Mutations in a minibinder modelled against Runella XisI

The starting design was a 91-residue minibinder set against the XisI protein from Runella.

Target sequence: MEKLKQYQTILCELVENFAQTPFSVQPNLENQAITDTVHNHFQVVTLGWENNKFVFETVLHFDIKDGKIWIQQNWTDILIDEELIRRGVNKEDIILGFLPPYAREYAQLTA

Starting design: MSYIENFVSDKDELVDEVKDAVNEQALEALMKDNTEVLYEDLKKKVGEALKKKGYNPPSQVIQKYIFLLPSVYPGRAKLFEKDGKLYIKLN

In silico complex, binder last:
Amino acid sequence: MEKLKQYQTILCELVENFAQTPFSVQPNLENQAITDTVHNHFQVVTLGWENNKFVFETVLHFDIKDGKIWIQQNWTDILIDEELIRRGVNKEDIILGFLPPYAREYAQLTA
Amino acid sequence: MSYIENFVSDKDELVDEVKDAVNEQALEALMKDNTEVLYEDLKKKVGEALKKKGYNPPSQVIQKYIFLLPSVYPGRAKLFEKDGKLYIKLN
């Protein structure tokens, strides 16, 4: 229970930090942090008009399942698994959910 | 700090280019009889090929599509560990 609250806090802070980062090149885009600590879904969405295109994309998505943080989407230049470790998440509690199930055991070899 | 803005406006096109680059580099290695490809070498070659076309996708997007090779080519691509490093076996 204390670990769950720790991980919820880490994820809320992480997505809120990304959402507060302004766009310097794409001024019509914004980031929105969307958090649900009841069902343990945490995401950043980028949206807005750019060059006659409407952008609406999930750039970060995390779930907490059975005491583990699942990284379901990472469209950033940051190695999010390493960032979570830096913020105090146990390496064994991180699942790269965007990888196919057969491949997840190999992810630790790519550092 | 964040480089999100560089990746989102052409996401569908970028995914297609990453898929194509991964497949092209894997095929090139197989054609040269390099059937056990080091993951880090493949990732580097894919990144270089994409950069020449003007694309700079997130590193973990490239990772994803390399790790998907066994699904794209069932029975013809496999991930394996050798001496603490990740390889792709091709046939």
């Amino acid at each position: 229970m204390e670990k769950l609250k720790q991980y919820q806090t880490i994820l809320c802070e992480l997505v809120e930090n990304f959402a507060q980062t302004p766009f310097s090149v794409q001024p019509n885009l914004e980031n929105q942090a969307i958090t649900d600590t009841v069902h343990n879904h945490f995401q950043v969405v980028t949206l807005g008009w750019e060059n006659n295109k409407f952008v609406f994309e999930t750039v970060l998505h995390f779930d907490i399942k059975d005491g583990k943080i699942w990284i379901q989407q990472n469209w950033t230049d940051i190695l999010i698994d390493e960032e979570l470790i830096r913020r105090g998440v146990n390496k064994e509690d991180i699942i790269l959910g965007f990888l196919p199930p057969y491949a997840r055991e190999y992810a630790q070899l790519t550092a | 700090m964040s480089y999100i803005e560089n990746f989102v406006s052409d996401k569908d096109e970028l995914v297609d280019e990453v898929k194509d680059a991964v497949n092209e580099q894997a095929l090139e290695a197989l054609m040269k009889d390099n059937t056990e490809v080091l993951y880090e070498d493949l990732k580097k070659k894919v990144g270089e090929a994409l950069k020449k076309k003007g694309y700079n996708p997130p590193s973990q997007v490239i990772q994803k599509y390399i790790f998907l090779l066994p699904s794209v080519y069932p029975g013809r691509a496999k991930l394996f560990e050798k001496d603490g490093k990740l390889y792709i076996k091709l046939n």

The binder's N-terminal loop lay across target F18, F23 and V25 and reached the strands bearing T46 and V55. Binder K11, in helix 1, formed a salt bridge with target E57 and joined binder F7, L14, V15, P58 and V61 around target W75. Helix 3 ran from target N74 and D81 to the stretch between F98 and T110, where strands 2 and 3 also met target Y106 and L109.

All structures and changes in binding were computed, not measured. Each mutant was built on and compared with the reference, the best design up to that point.

1. The predicted effect of Q63->M on binding was favorable. In helix 3, Q63 had hydrogen-bonded to target T110, whereas methionine packed against target L99, A107 and T110. A flexible, nonpolar side chain probably suited this largely hydrophobic patch better than an amide. Elsewhere, binder V8 gained contact with target E57, and binder S9 lost a hydrogen bond to target E50. This mutant became the reference.

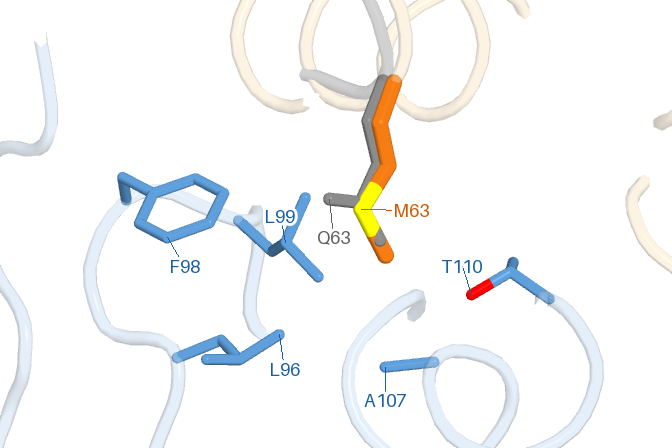
Q63->M near target L99, A107 and T110, with the old side chain in gray, the new one in orange and target residues in blue. Dashes in these pictures mark polar contacts in a single prediction; a bond that most other predictions lack is treated as absent in the text.

2. Introducing E5->M/Q60->D/P70->L/L86->F gave far looser predicted binding. No reliable pose emerged, so the new contacts were unknown. In the reference, E5 hydrogen-bonded along target S24 to Q26, Q60 bonded to target N74 and D81, P70 rested on target Y102, and L86 met target Y106 and L109. An aspartate at 60 might have been repelled by target D81, but no mutation could be singled out.

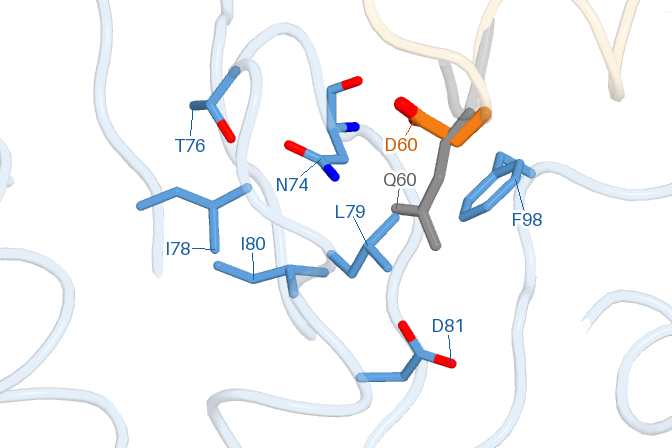
Q60->D near target N74, L79, D81 and F98, with the mutant laid onto the reference pose.

3. Q60->L was predicted to bind more loosely than the reference. Leucine touched target N74 but gave up glutamine's hydrogen bonds to target N74 and D81 and its packing on target L79 and F98. Binder M63 also traded contact with target A107 for F98. The site appeared to need a polar group, which leucine could not supply.

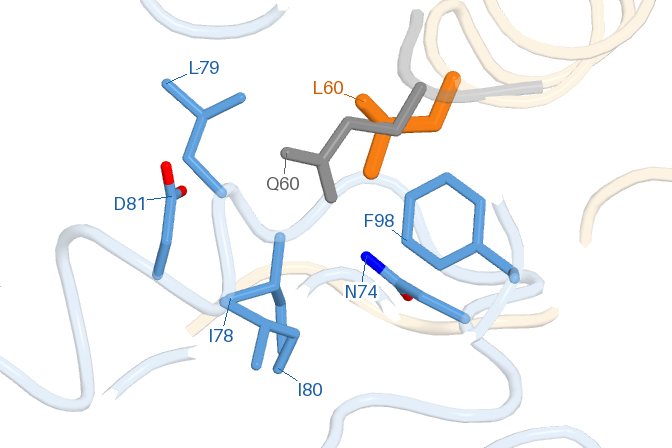
Q60->L near target N74, L79, D81 and F98.

4. Mutant Y39->L/V61->S/K64->Q/L79->R behaved as a severely compromised binder in the model. It could not be placed on the target with confidence. Previously, Y39 in helix 2 had packed on target T110 and V61 on target W75, while K64 only grazed target F98 and L99. Binder L79, in strand 2, had lain against target Y102, A103 and Y106. A charge on that hydrophobic surface was one plausible cost, though its share was unresolved.

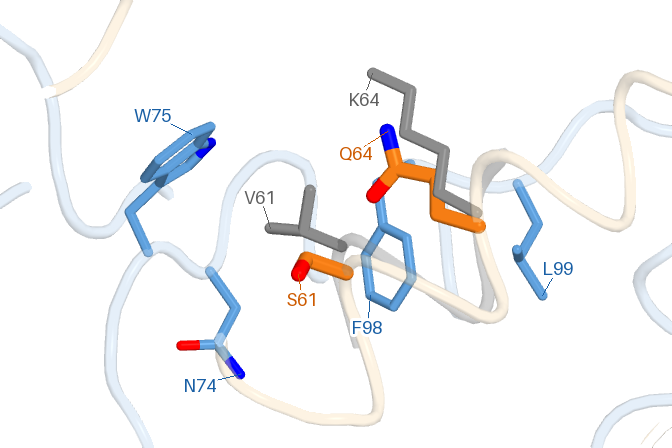
K64->Q and V61->S near target N74, W75, F98 and L99, with the mutant laid onto the reference pose.

5. For L68->A, predicted affinity showed little change. Shortening this helix 3 side chain removed its packing on target P100, while its backbone gained a hydrogen bond to target Y102 and binder S9 regained its bond to target E50. The leucine contact was either minor or offset by these gains. The reference was retained.

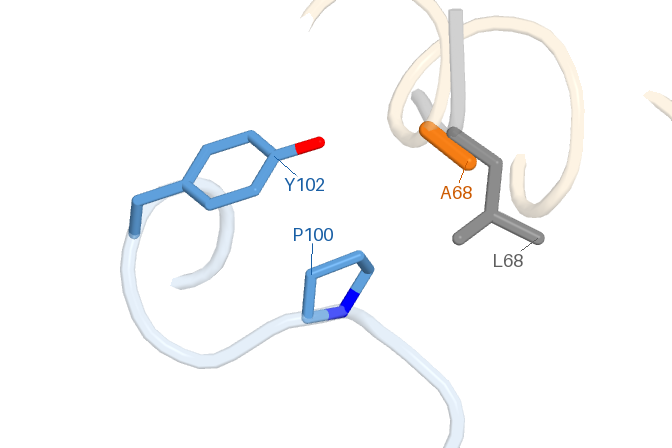
L68->A beside target P100 and Y102.

6. Following S9->Q, the binder was expected to bind about as strongly as before. In the N-terminal loop, serine had hydrogen-bonded to target Q26 and, through its backbone, to target K53. The longer glutamine instead packed on target E50 and bonded to its backbone. Exchanging polar partners apparently brought no net benefit, and the mutation was not kept.

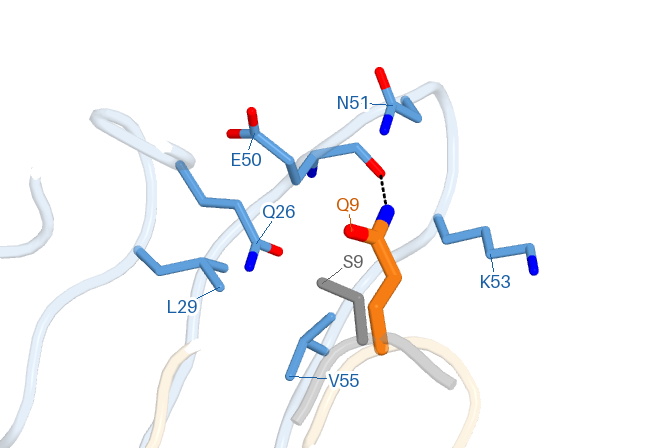
S9->Q near target Q26, E50 and K53.

7. The computed effect of F7->W was neutral. Phenylalanine, also in the N-terminal loop, had packed on target W75, T76 and D77. Tryptophan covered target V59 and W75 and hydrogen-bonded to the W75 backbone, as its ring NH allows. These gains may have merely balanced the contacts surrendered, and the reference stood.

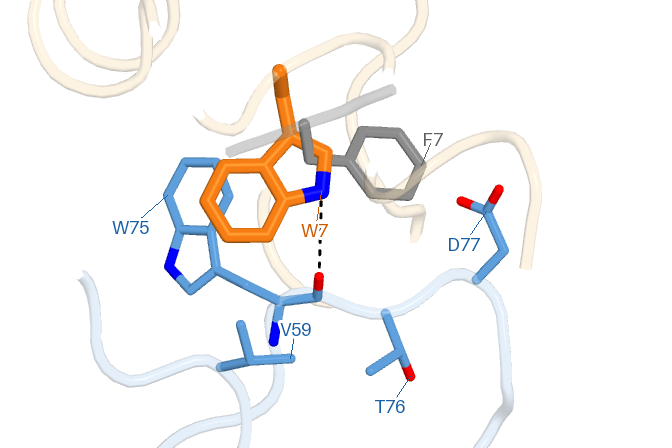
F7->W near target V59, W75, T76 and D77.

8. Introducing F7->Y left predicted binding steady. Tyrosine preserved packing on target W75 and D77 and added a hydrogen bond to D77, but no longer packed on target T76. The backbone of binder E5 also lost its bond to target Q26. As with tryptophan, an extra polar contact earned no advantage, and phenylalanine stayed.

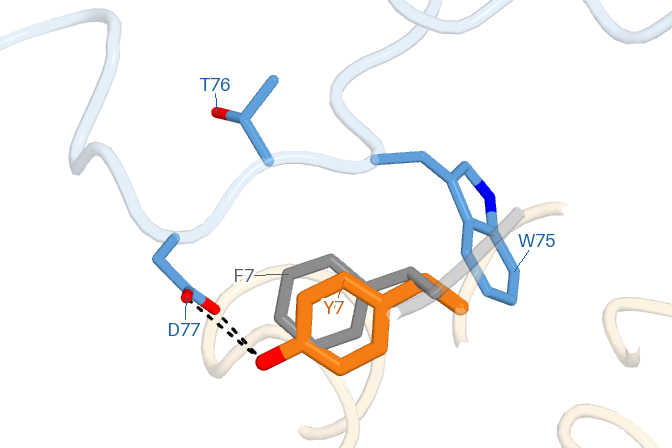
F7->Y beside target W75, T76 and D77.

9. E40->Q/S71->Q/L79->I/F80->L was predicted to be on par with the reference. In helix 2, E40 had scarcely reached target T110, whereas glutamine bonded to the backbone of target T110 and A111. At 71, glutamine replaced serine's hydrogen bonds to target Y102 with packing. Binder I79 still covered target Y102, A103 and Y106 but lost the backbone bond to Y106, and L80 gave up a marginal contact with that tyrosine. Gains and losses may have cancelled, and the set was dropped.

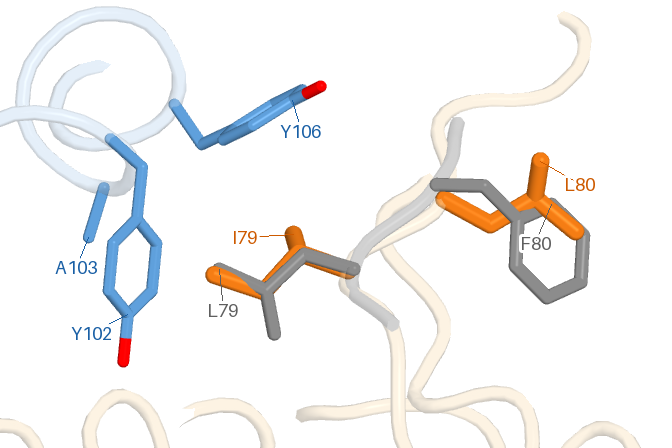
L79->I and F80->L near target Y102, A103 and Y106.

10. Mutant E5->K/K11->P/Q60->L/V61->H was modelled as a much poorer binder. K5 lost the glutamate's hydrogen bonds and only brushed target F23. P11 still touched target W75 but lost the salt bridge to target E57 and the bond to the target T58 backbone; proline, lacking a backbone NH, can also disturb a helix. L60 hardly reached target N74, although H61 bonded to that residue's backbone and packed on target W75. Q60->L had been detrimental alone and probably contributed, but the other shares were unknown.

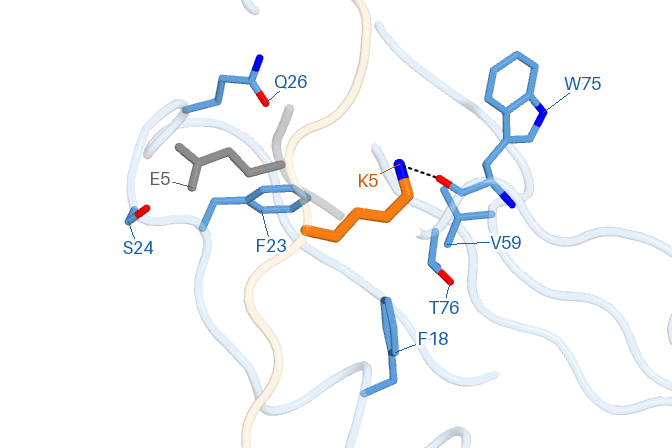
E5->K near target F23, S24 and Q26.

11. For E5->T/F7->Y/Y39->I/F67->H, the prediction was a large loss in affinity. T5 and I39 made no stable target contact, and Y7 packed on target V55 and W75. In helix 3, the more polar H67 held target L99, A103 and T110 and the backbone bond to Y102, but lost phenylalanine's packing on target Y106 and A107. Binder M63 also lost target L99 and A107. Since F7->Y alone was neutral, thinner packing on this hydrophobic patch was a plausible, unconfirmed cause.

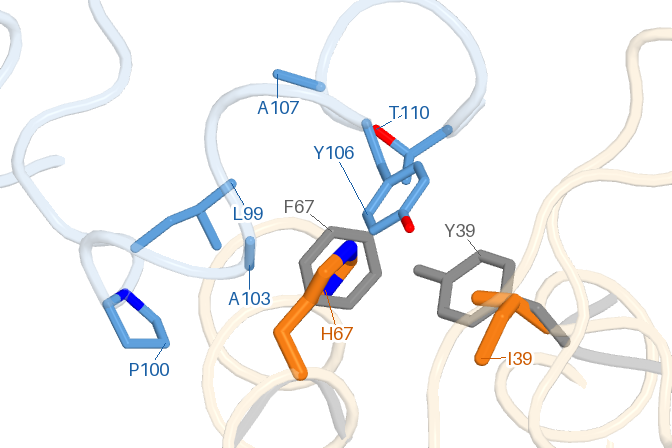
F67->H and Y39->I near target L99, A103, Y106, A107 and T110.

12. Following Y3->Q, the binder was predicted to hold the target about as firmly as before. Near the N terminus, tyrosine had packed on target F18 and I78, while glutamine made only glancing contact with target D77. Binder S2 took up contact with target F18, perhaps compensating for the lost ring. The reference was unchanged.

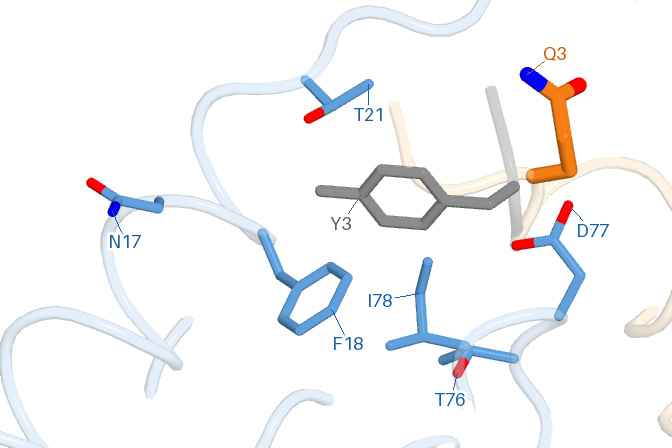
Y3->Q near target F18, D77 and I78.

13. The effect of V61->A on modelled binding was neutral. Both side chains packed from helix 3 onto target W75, so a single methyl group seemed sufficient at this edge of the tryptophan. Valine was retained.

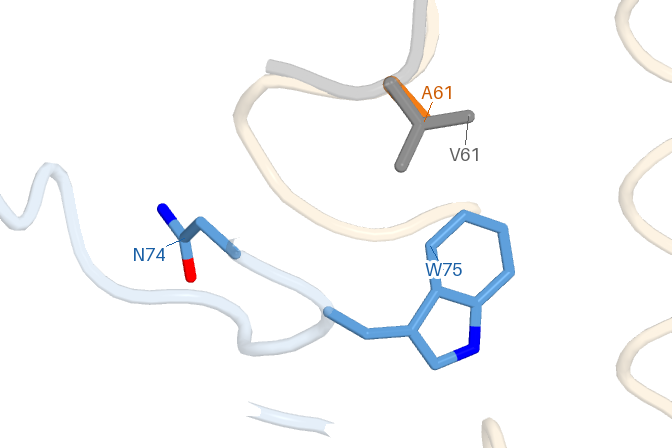
V61->A beside target N74 and W75.

14. Introducing E5->L produced essentially steady predicted binding. Leucine kept the packing on target F23 but lost contact with target V25 and all hydrogen bonding along target S24 to Q26. That network therefore appeared dispensable, and its loss alone was unlikely to explain mutants 2, 10 and 11. The mutation was not adopted.

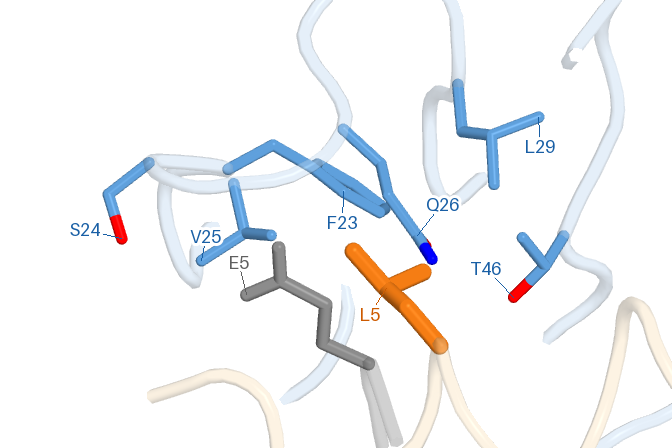
E5->L near target F23, S24, V25 and Q26.

15. Y3->R was expected to match the reference. Arginine left the hydrophobic target residues F18 and I78 to form a salt bridge with target D77. With aromatic, amide and charged side chains all faring alike, position 3 appeared to contribute little, and tyrosine remained.

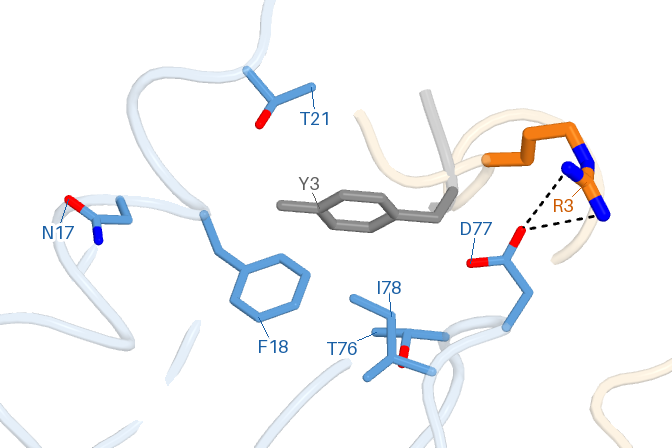
Y3->R near target F18, D77 and I78.

16. Mutant N6->R/K11->Q/V15->A/L86->A behaved as an improved binder in the model. In helix 1, Q11 gave up the salt bridge but bonded to target E57 through its own backbone and gained a hydrogen bond to target Q73. It kept the packing on target E57 and W75 and the bond to the target T58 backbone. A15 still met target W75, A86 in strand 3 largely withdrew from target Y106 and L109, and position 6 made no lasting contact before or after. Binder E5 lost its hold on target V25. An amide, able to donate and accept hydrogen bonds, may have suited position 11, but no mutation was tested alone. All four entered the new reference.

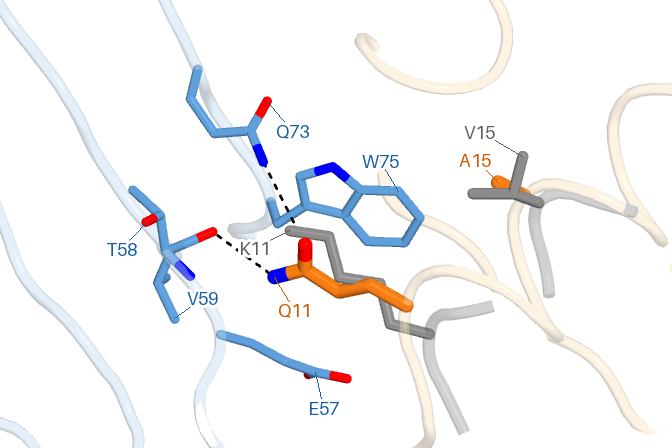
K11->Q and V15->A near target E57, T58, Q73 and W75.

17. For F7->V, computed affinity was essentially unchanged. In the new reference, F7 had left target W75 and lay in faint contact with target Q26, against which the smaller valine packed. The shift suggested an adaptable loop with no particular need for a ring here. The mutation was not carried forward.

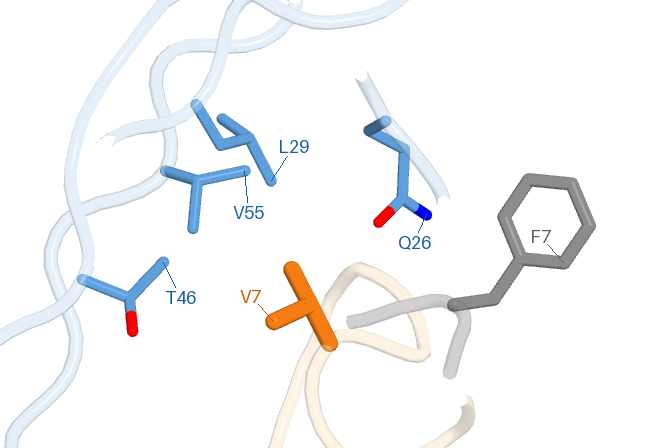
F7->V near target Q26, L29, T46 and V55, with the old binder laid onto the new pose.

18. Following F67->M, predicted binding was about as strong as before. Methionine retained the packing on target L99, A103 and Y106 and the backbone bond to target Y102, losing target A107 and T110. Hydrophobic bulk therefore seemed able to stand in for the aromatic ring. The reference was kept.

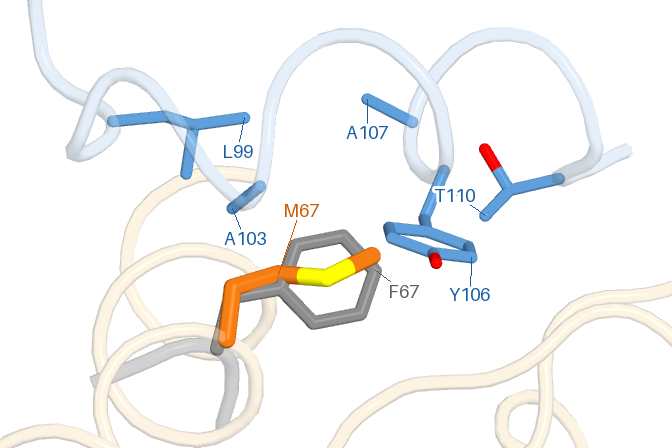
F67->M near target L99, A103, Y106, A107 and T110.

The best design overall was mutant 16, carrying N6->R/K11->Q/V15->A/Q63->M/L86->A relative to the start. It was predicted to bind far better than the starting design, with a confidently modelled interface.

Final design: MSYIERFVSDQDELADEVKDAVNEQALEALMKDNTEVLYEDLKKKVGEALKKKGYNPPSQVIMKYIFLLPSVYPGRAKLFEKDGKAYIKLN

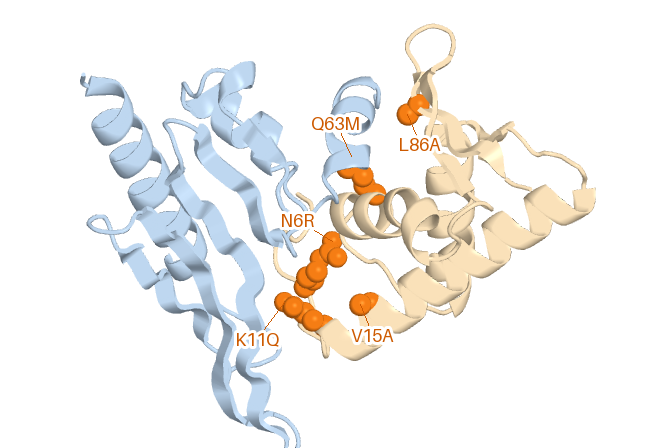
The final complex, with the target in pale blue, the binder in pale orange and side chains that differ from the start as orange spheres.

The predictions favored hydrophobic coverage of the target surface from L99 to T110, supplied by methionine at binder position 63, phenylalanine or methionine at 67, and leucine or possibly isoleucine at 79. They also favored glutamine at binder position 60, hydrogen-bonding to target N74 and D81. Target W75 was enclosed by binder positions 11, 14, 15, 58 and 61, with alanine sufficient at 15 and 61. Glutamine at 11, bonding to target E57, T58 and Q73, belonged to the best combination, although its own contribution was not isolated. Binder positions 3, 5, 7, 9 and 68 tolerated substitution without predicted gain.

The clearest change to avoid was leucine at binder position 60. Aspartate at 60, proline at 11, histidine at 67, arginine at 79 and aliphatic replacements for binder Y39 warranted caution, but appeared only in combinations with much weaker predicted binding. Overall, the predictions favored nonpolar side chains on the target's hydrophobic patch and uncharged amides where the binder met its polar groups on either side of W75.